# Mutating a nanobody against Nocardia acyl carrier protein

The target is the acyl carrier protein of Nocardia: MTTKDFLLEYIAHAWLDGNGDGLSSDTPLLDLNIISSAEVFDLVHSIQAEFGIVVPFQEIKPDNFRSVDVIADLIDRLEKQ

The starting nanobody, numbered sequentially along its chain, is: AVQLQASGGGFVQPGGSLRLSCAASGFTDDDQIMGWFRQAPGKEREFVSYIIRSSGKAYYEDSVKGRFTISRDNSKNTVYLQMNSLRAEDTATYYCAALTFSVRTPSSEIYWGQGTQVTVSS

Backbone model:
């Protein structure tokens, strides 16, 4: 399972009742109110648990969570250092 | 304006315990991450622990796992850091921080408190 596949499935399950039909990797999650600020924090927790990483304080910002593509890029960067 | 007041620092022998408190004012909800960082003289500020206020889920730097516990009391807008089995390497100024997240902005706001000194020495 790719990082993007995990994120798409998690978001659909957690916040879309398992229905990811309208969700793609470039869907603007924040602009469309698919996830809220509190839900970003839940997502941070799930990312840390799944990938075994800690997301630094300064990386927890809206521009890093606007889409699955952007979140996956963040995860890939953090896994490399 | 948001303000963070850190307290509870002090002088303690190795193996001892301290409890730090960080009281926040100016927030009207519990939609923040709050945490602790520390800085020893001549070193960069380093992450210690943070807690997601809404869920209570906590994260720790590896060297403090099992010795430090972060907790929250949302009714008092306060987070705590219980520090057990203290070592000389824990000597530092400890800073409380709070992060707010607004979906309409490109960045988060991070608020810092004044430091509280923790000194572990025999």
């Amino acid at each position: 399972m790719t990082t993007k596949d995990f994120l798409l499935e998690y978001i659909a399950h957690a916040w879309l009742d398992g229905n990811g039909d309208g969700l793609s990797s470039d869907t603007p999650l924040l602009d469309l109110n698919i996830i809220s600020s509190a839900e970003v924090f839940d997502l941070v927790h799930s990312i840390q648990a799944e990938f075994g990483i800690v997301v630094p304080f300064q990386e927890i910002k809206p521009d890093n969570f606007r889409s699955v593509d952007v979140i996956a890029d963040l995860i890939d960067r953090l896994e490399k250092q | 304006a948001v303000q963070l007041q850190a307290s509870g620092g002090g002088f303690v022998q190795p193996g001892g315990s301290l409890r730090l408190s960080c009281a926040a004012s100016g927030f009207t909800d519990d939609d923040q991450i709050m945490g602790w960082f520390r800085q020893a003289p001549g070193k960069e500020r380093e992450f210690v622990s943070y807690i997601i206020r809404s869920s209570g889920k906590a994260y720790y730097e590896d060297s403090v796992k099992g010795r430090f516990t972060i907790s929250r009391d949302n009714s008092k807008n306060t987070v705590y850091l219980q520090m057990n089995s203290l070592r000389a390497e824990d000597t530092a100024t400890y800073y409380c921080a709070a992060l707010t997240f607004s979906v309409r902005t490109p960045s988060s706001e991070i608020y810092w408190g004044q430091g509280t000194q923790v000194t572990v020495s025999s």

Nothing here is measured; every structure and outcome is a computed prediction.

## Lysine 57 to threonine, serine 107 to asparagine

With these two mutations, would you expect a stronger or weaker binder? Neither; predicted binding is comparable.

In CDR2, Lys57 rests against the target's His45, which threonine only grazes. In CDR3, Asn107 adds a hydrogen bond to the target's Lys61. Loss and gain may cancel, and the starting design remains the template for the next variant.

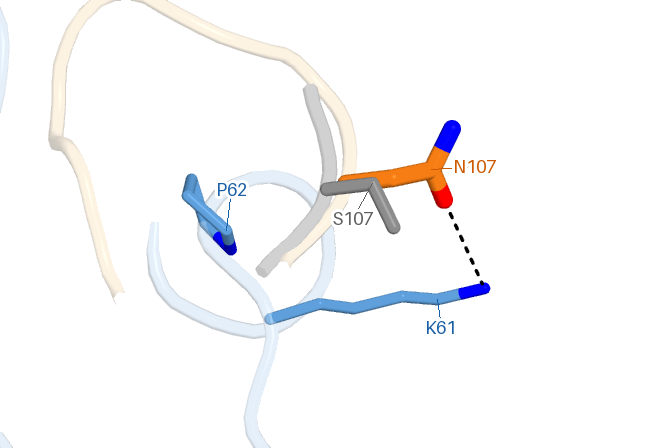
Serine 107 to asparagine, with the old side chain gray, the new one orange, and target Lys61 and Pro62 blue. Dashes in these pictures mark polar contacts in a single prediction; the text goes by what most predictions agree on, which may be fewer bonds.

## Serine 108 to arginine

Does the Arg108 variant still hold on as well as before? No, it is predicted to hold on less well.

Ser108 lies against the target's Lys61 and hydrogen-bonds to the backbone of neighboring Ile60. A long, positive side chain may be unwelcome beside that lysine, but the variant yields no reliable pose to confirm this.

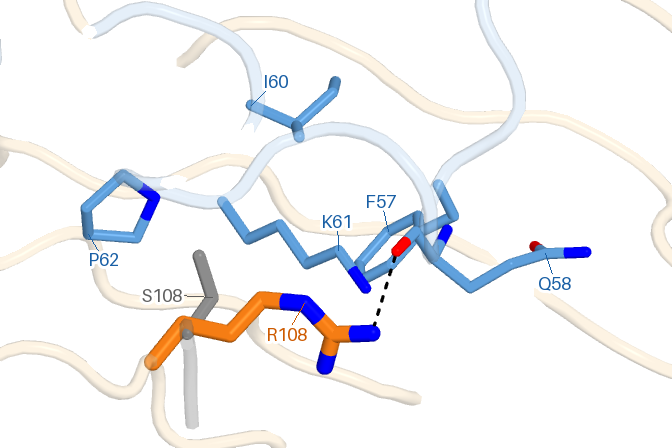
Serine 108 to arginine, near target Ile60, Lys61 and Pro62.

## Tyrosine 50 to phenylalanine, valine 103 to isoleucine

Does this pair enhance affinity over the template? No, predicted affinity is greatly diminished.

Phenylalanine lacks the hydroxyl through which Tyr50 bonds to the target's Gln48 and Val55 backbone. Isoleucine adds bulk where Val103 meets the target's Leu30. Either could hurt, and the modelled complex is too uncertain to say which.

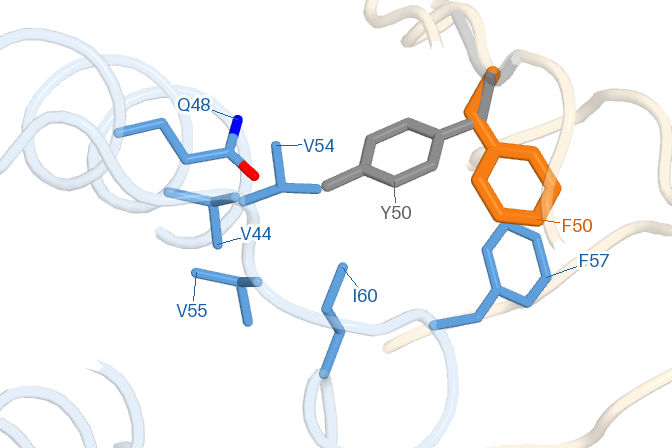
Tyrosine 50 to phenylalanine, laid onto the earlier design's pose, near target Gln48, Val55 and Phe57.

## Lysine 57 to serine, proline 106 to serine

Does the variant with two new serines bind more tightly? Yes, it is predicted to.

Ser57 keeps lysine's contact with the target's His45 and adds a hydrogen bond to it. Ser106 bonds to the target's Arg66, replacing proline's backbone bond to target Asp63. The backbones of binder Phe101 and Val103 also gain bonds to the target's Ser37, although binder Ser108 loses its hydrogen bond. Small hydroxyls seem to suit these polar partners, but neither serine can take sole credit. Both enter the template.

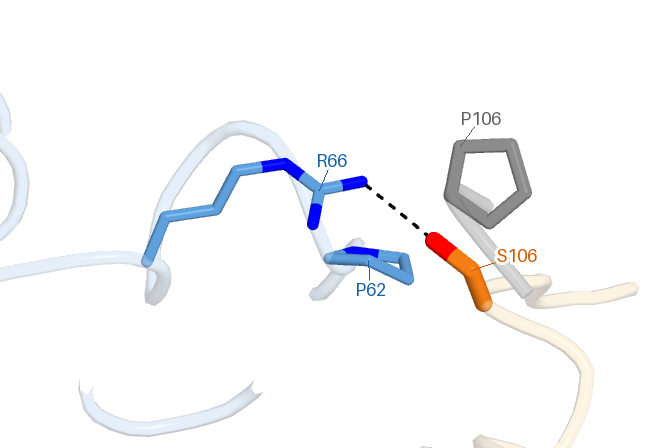
Proline 106 to serine, with the old binder laid onto the new pose, near target Pro62 and Arg66.

## Alanine 97 to valine, serine 102 to isoleucine

Would these mutations make a stronger or weaker binder? Weaker, by prediction.

Val97 presses on the target's Phe57, which alanine hardly reaches, while Ile102 stays at the fringe. Elsewhere, new hydrogen bonds form, but binder Tyr50 loses its bond to the target's Gln48, and contacts with target Val54 lapse. The added bulk may shift the nanobody, though either mutation could be responsible.

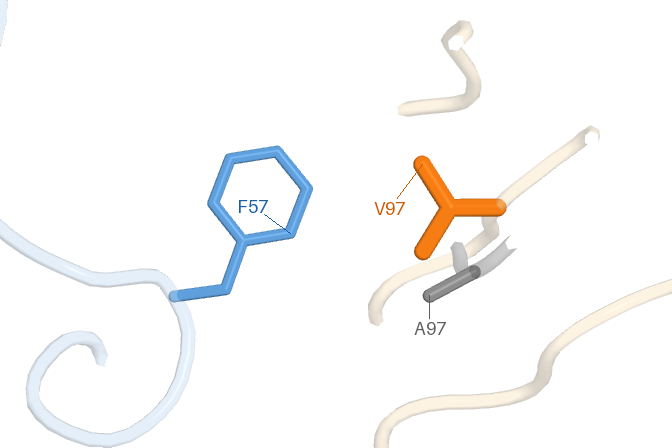
Alanine 97 to valine, beside target Phe57.

## Phenylalanine 101 to tryptophan, valine 103 to lysine

Does this variant keep its hold on the target? No, its predicted hold is far weaker.

Phe101 sits in a largely hydrophobic target patch that includes Val40, Phe41, Ile60 and Phe65, and Val103 touches the target's Leu30. No dependable pose emerges for the variant. Tryptophan may be too large, lysine's charge may suit the greasy surface poorly, or both.

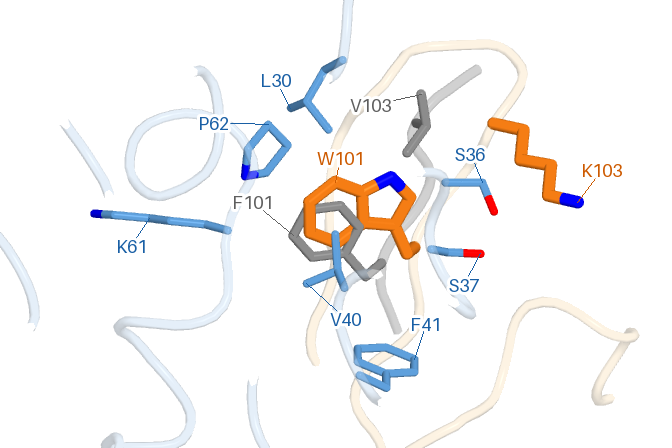
Phenylalanine 101 to tryptophan and valine 103 to lysine, near target Leu30, Val40 and Phe41.

## Valine 103 to glycine

Does glycine here enhance affinity? No, computed affinity is comparable.

Val103 touches the target's Leu30, Ser36 and Ser37. Glycine merely brushes Leu30, and the loop's backbone bonds to Ser37 disappear. Those contacts apparently contribute little overall. The template keeps valine.

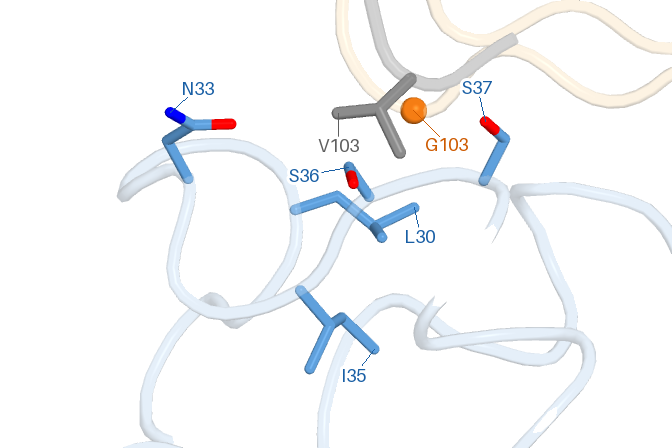
Valine 103 to glycine, near target Leu30, Ser36 and Ser37.

## Serine 54 to arginine

Does the Arg54 variant bind more tightly than the template? Yes, modelled binding is tighter.

Neither residue makes lasting contact with the target from this CDR2 position. Binder Phe101 now reaches the target's Leu30, but the contacts offer no direct explanation for the gain. Arg54 is carried forward.

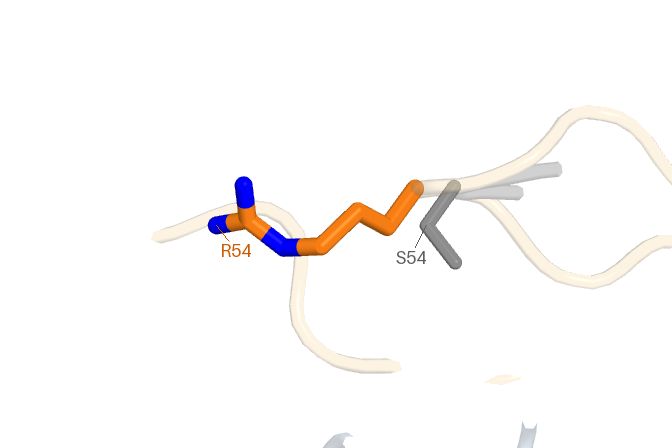
Serine 54 to arginine, with no target residue close enough to draw.

## Serine 108 to glutamate

With glutamate at 108, would you call the binder stronger or weaker? Weaker, according to the prediction.

A negative charge beside the target's Lys61 looks attractive, yet no salt bridge appears. Glu108 keeps serine's contact with that lysine and extends to target Pro62, while binder Phe101 loses the target's Phe65. The longer side chain may nudge CDR3 out of place.

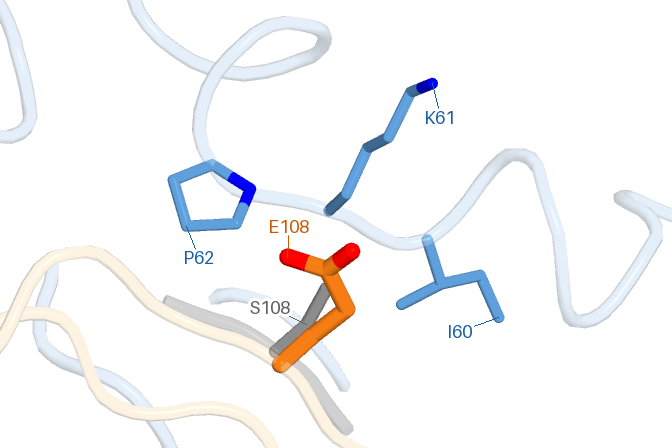
Serine 108 to glutamate, near target Lys61 and Pro62.

## Isoleucine 33 to histidine

Does the His33 variant hold on as well as before? No, it is expected to hold on far less well.

Ile33, in CDR1, lies against the target's Phe41 and Phe57. A more polar histidine probably matches these oily rings badly, although the variant cannot be placed with confidence.

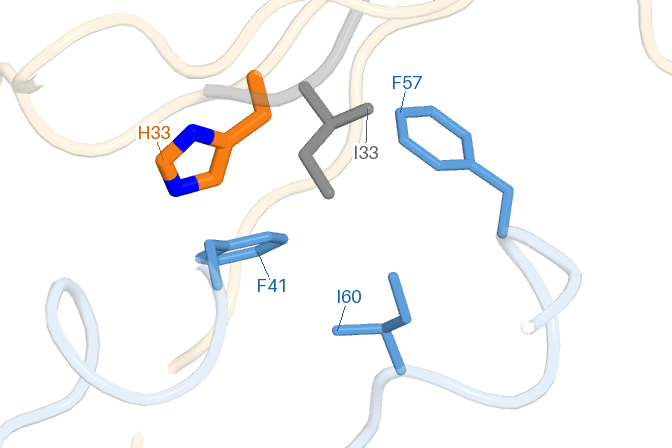
Isoleucine 33 to histidine, near target Phe41, Phe57 and Ile60.

## Phenylalanine 101 to isoleucine, valine 103 to arginine

Is affinity enhanced by this pair? No, computed affinity falls sharply.

Ile101 still touches the target's Val40 and Phe41 but loses the ring's reach to Leu30, Ile60, Lys61, Pro62 and Phe65. Arg103 gives up valine's contacts and only skims target Ser37. Binder Arg54 gains a salt bridge to target Asp42, while the bond to target Arg66 disappears. An underfilled patch is a plausible cause, though Arg103 may share the blame.

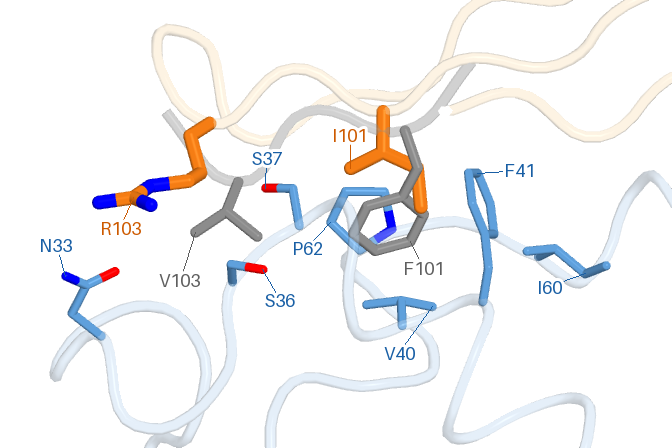
Phenylalanine 101 to isoleucine and valine 103 to arginine, near target Ser37, Val40 and Phe41.

## Alanine 98 to phenylalanine

Does the Phe98 variant bind more tightly? No; predicted binding is much weaker.

Like alanine, the ring scarcely meets the target's Phe57. Despite some new contacts elsewhere, binder Phe101 loses the target's Leu30 and Phe65, which suggests that bulk at the base of CDR3 distorts the loop.

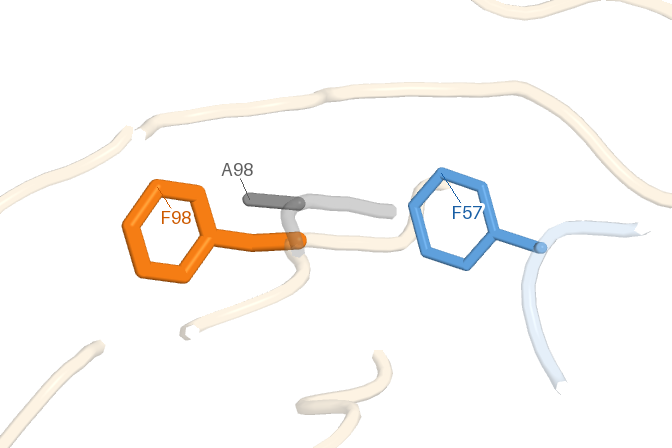
Alanine 98 to phenylalanine, near target Phe57.

## Valine 103 to leucine

Would leucine here give a stronger or weaker binder? Weaker, as modelled.

Leu103 reproduces valine's contacts with the target's Leu30, Ser36 and Ser37, but binder Phe101 parts from target Leu30 and Phe65. Since glycine is tolerated, extra bulk at 103 seems costlier than missing contacts, perhaps because it displaces the nearby ring.

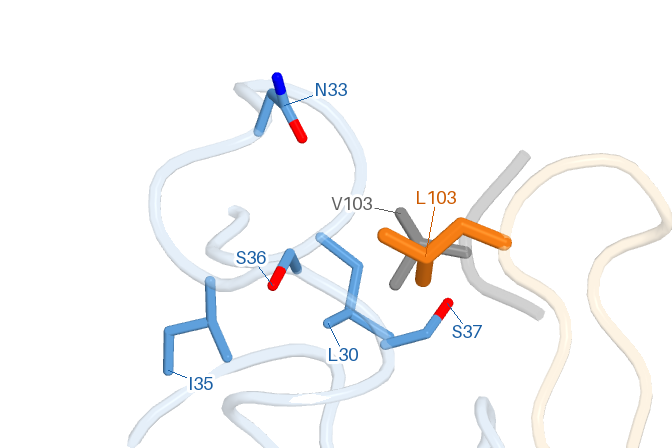
Valine 103 to leucine, near target Leu30, Ser36 and Ser37.

## Serine 108 to tyrosine

Does the Tyr108 variant grip the target as well as the template? No, its predicted grip is far weaker.

Tyrosine spreads from the target's Lys61 onto Pro62, while binder Phe101 loses target Leu30 and Phe65, and binder Tyr50 leaves target Val54. Positive, negative and aromatic replacements all fare worse than serine, pointing to size as the likely problem.

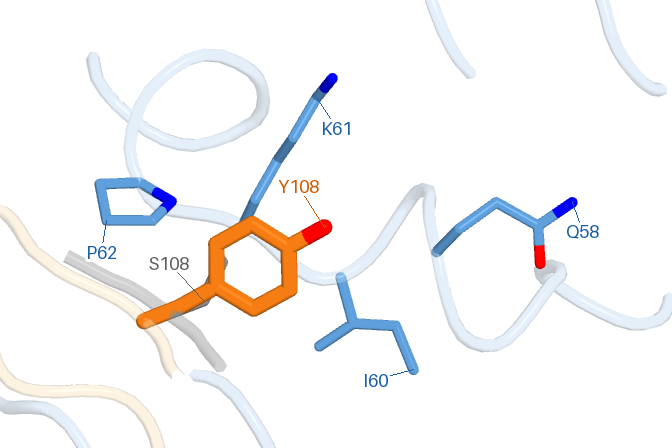
Serine 108 to tyrosine, near target Ile60, Lys61 and Pro62.

## Glycine 35 to tyrosine

Does the Tyr35 variant show enhanced affinity? Yes, predicted affinity is enhanced.

Glycine, in CDR1, offers the target's Phe57 almost nothing. Tyrosine settles against that ring, plausibly filling a gap with aromatic surface. Binder Ile33 gives up the same ring and contacts with target Val54 lapse, but binder Tyr50, Ser55 and Ser108 gain hydrogen bonds to the target's His45, Asp42 and Ile60 backbone, respectively. Tyr35 joins the template.

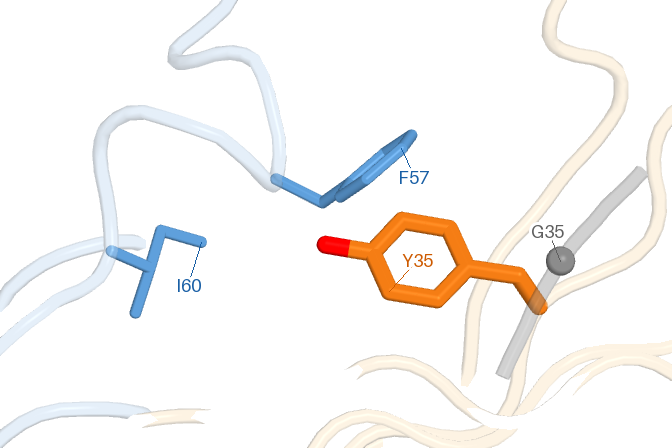
Glycine 35 to tyrosine, near target Phe57 and Ile60.

## Aspartate 29 to phenylalanine, tyrosine 35 to glycine

Does this double variant bind more tightly? No; computed binding is far weaker.

Position 29 has no stable contact with the target in either form. Gly35 leaves the target's Phe57 nearly untouched, binder Trp112 loses that ring too, and hydrogen bonds to target His45 and Asp42 break. Given the previous variant, removing tyrosine probably explains part of the drop, though Phe29 may add to it.

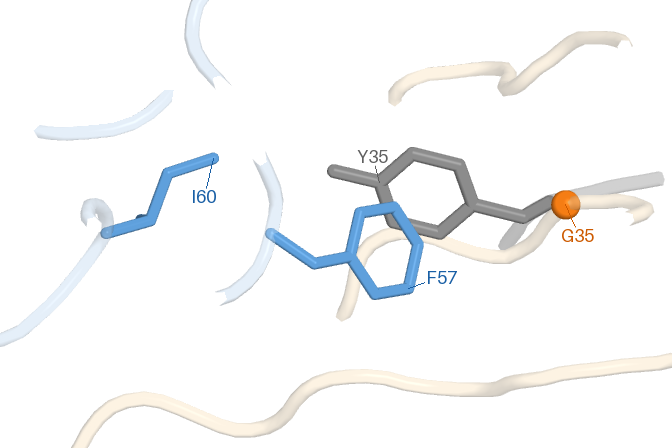
Tyrosine 35 to glycine, near target Phe57 and Ile60.

## Phenylalanine 101 to alanine

With alanine at 101, would you expect a stronger or weaker binder? Much weaker, the prediction says.

Phe101 spans the target's Leu30, Ser37, Val40, Phe41, Ile60, Lys61, Pro62 and Phe65, of which alanine retains only Phe41. This mutation stands alone, making it the clearest evidence that the ring anchors the interface, presumably by burying hydrophobic surface.

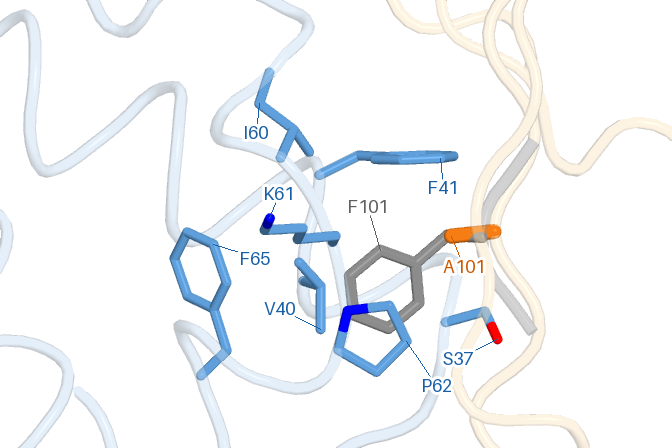
Phenylalanine 101 to alanine, near target Val40, Phe41, Ile60 and Phe65.

## Tyrosine 50 to serine

Does the Ser50 variant still hold on as well as before? Yes, and it is predicted to hold even better.

Serine keeps a hydrogen bond to the target's His45 while giving up target Gln48. Binder Ile33 now touches His45 as binder Ser57 eases off it, and binder Phe47 and Ile52 reach target Val54 and Asp42, respectively. A smaller residue that retains a hydroxyl may let the surfaces settle closer. Ser50 is kept.

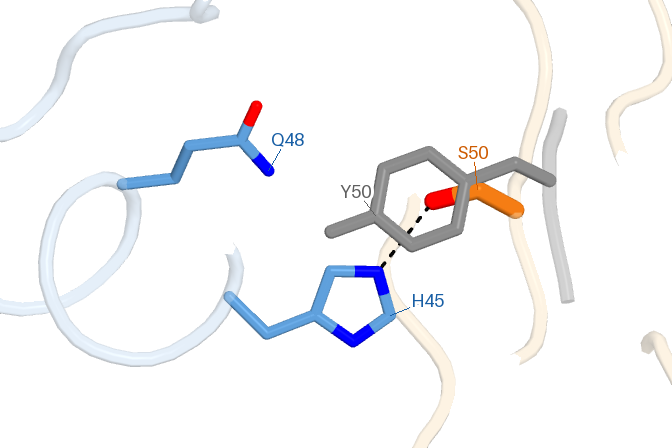
Tyrosine 50 to serine, near target His45 and Gln48.

## Leucine 99 to isoleucine

Does the Ile99 variant improve on the template's affinity? No, modelled affinity is diminished.

Isoleucine keeps leucine's contact with the target's Ile60 and adds target Phe57, but binder Tyr35 loses that ring. Branching closer to the backbone may crowd out a more useful contact, so leucine stays.

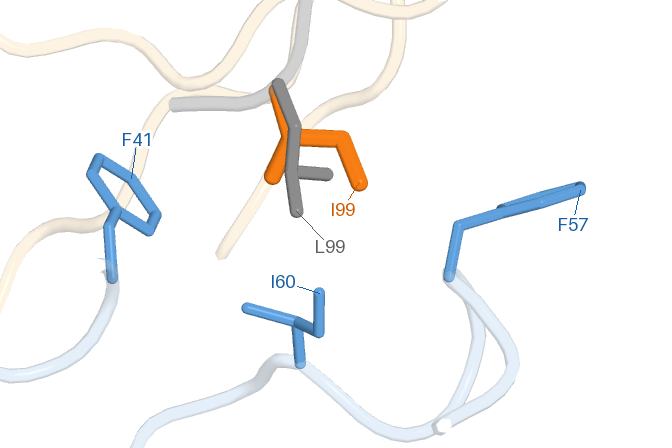
Leucine 99 to isoleucine, near target Phe41, Phe57 and Ile60.

## What this target wants from a binder

The best design overall combines glycine 35 to tyrosine, tyrosine 50 to serine, serine 54 to arginine, lysine 57 to serine and proline 106 to serine. It is predicted to bind far better than the start, with a confidently modelled interface.

Its sequence is: AVQLQASGGGFVQPGGSLRLSCAASGFTDDDQIMYWFRQAPGKEREFVSSIIRRSGSAYYEDSVKGRFTISRDNSKNTVYLQMNSLRAEDTATYYCAALTFSVRTSSSEIYWGQGTQVTVSS

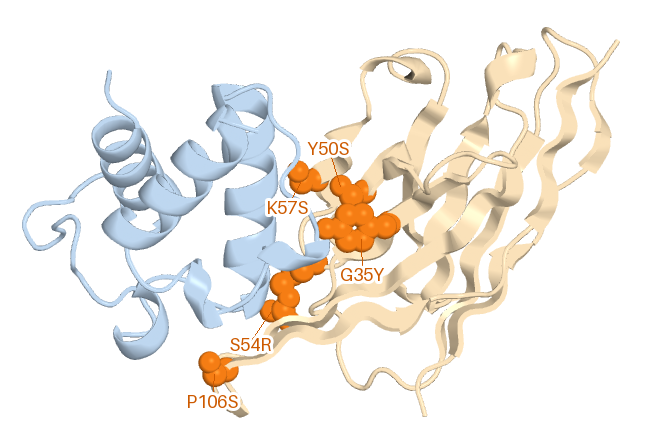
The final complex, with the target pale blue, the binder pale orange, and side chains that differ from the start as orange spheres.

The predictions favor a closely fitted hydrophobic center. The binder's Phe101 fills the target patch around Val40, Phe41, Ile60 and Phe65, supported by isoleucine at 33 and leucine at 99. Tyrosine at 35 meets the target's Phe57 alongside the binder's Phe37, Ile110 and Trp112.

Around that center, they favor small hydrogen-bonding side chains. Serines at 50 and 57 engage the target's His45, and those at 55, 106 and 108 bond to its Asp42, Arg66 and Ile60 backbone. The benefit of serines 57 and 106 is seen only as a pair, and arginine at 54 helps without an evident contact.

The predictions argue against shrinking the binder's Phe101, putting histidine at 33, or adding bulk at 98, 103 or 108. Against this target, an added contact is often a poor trade when it unsettles the binder's Phe101 or Tyr35.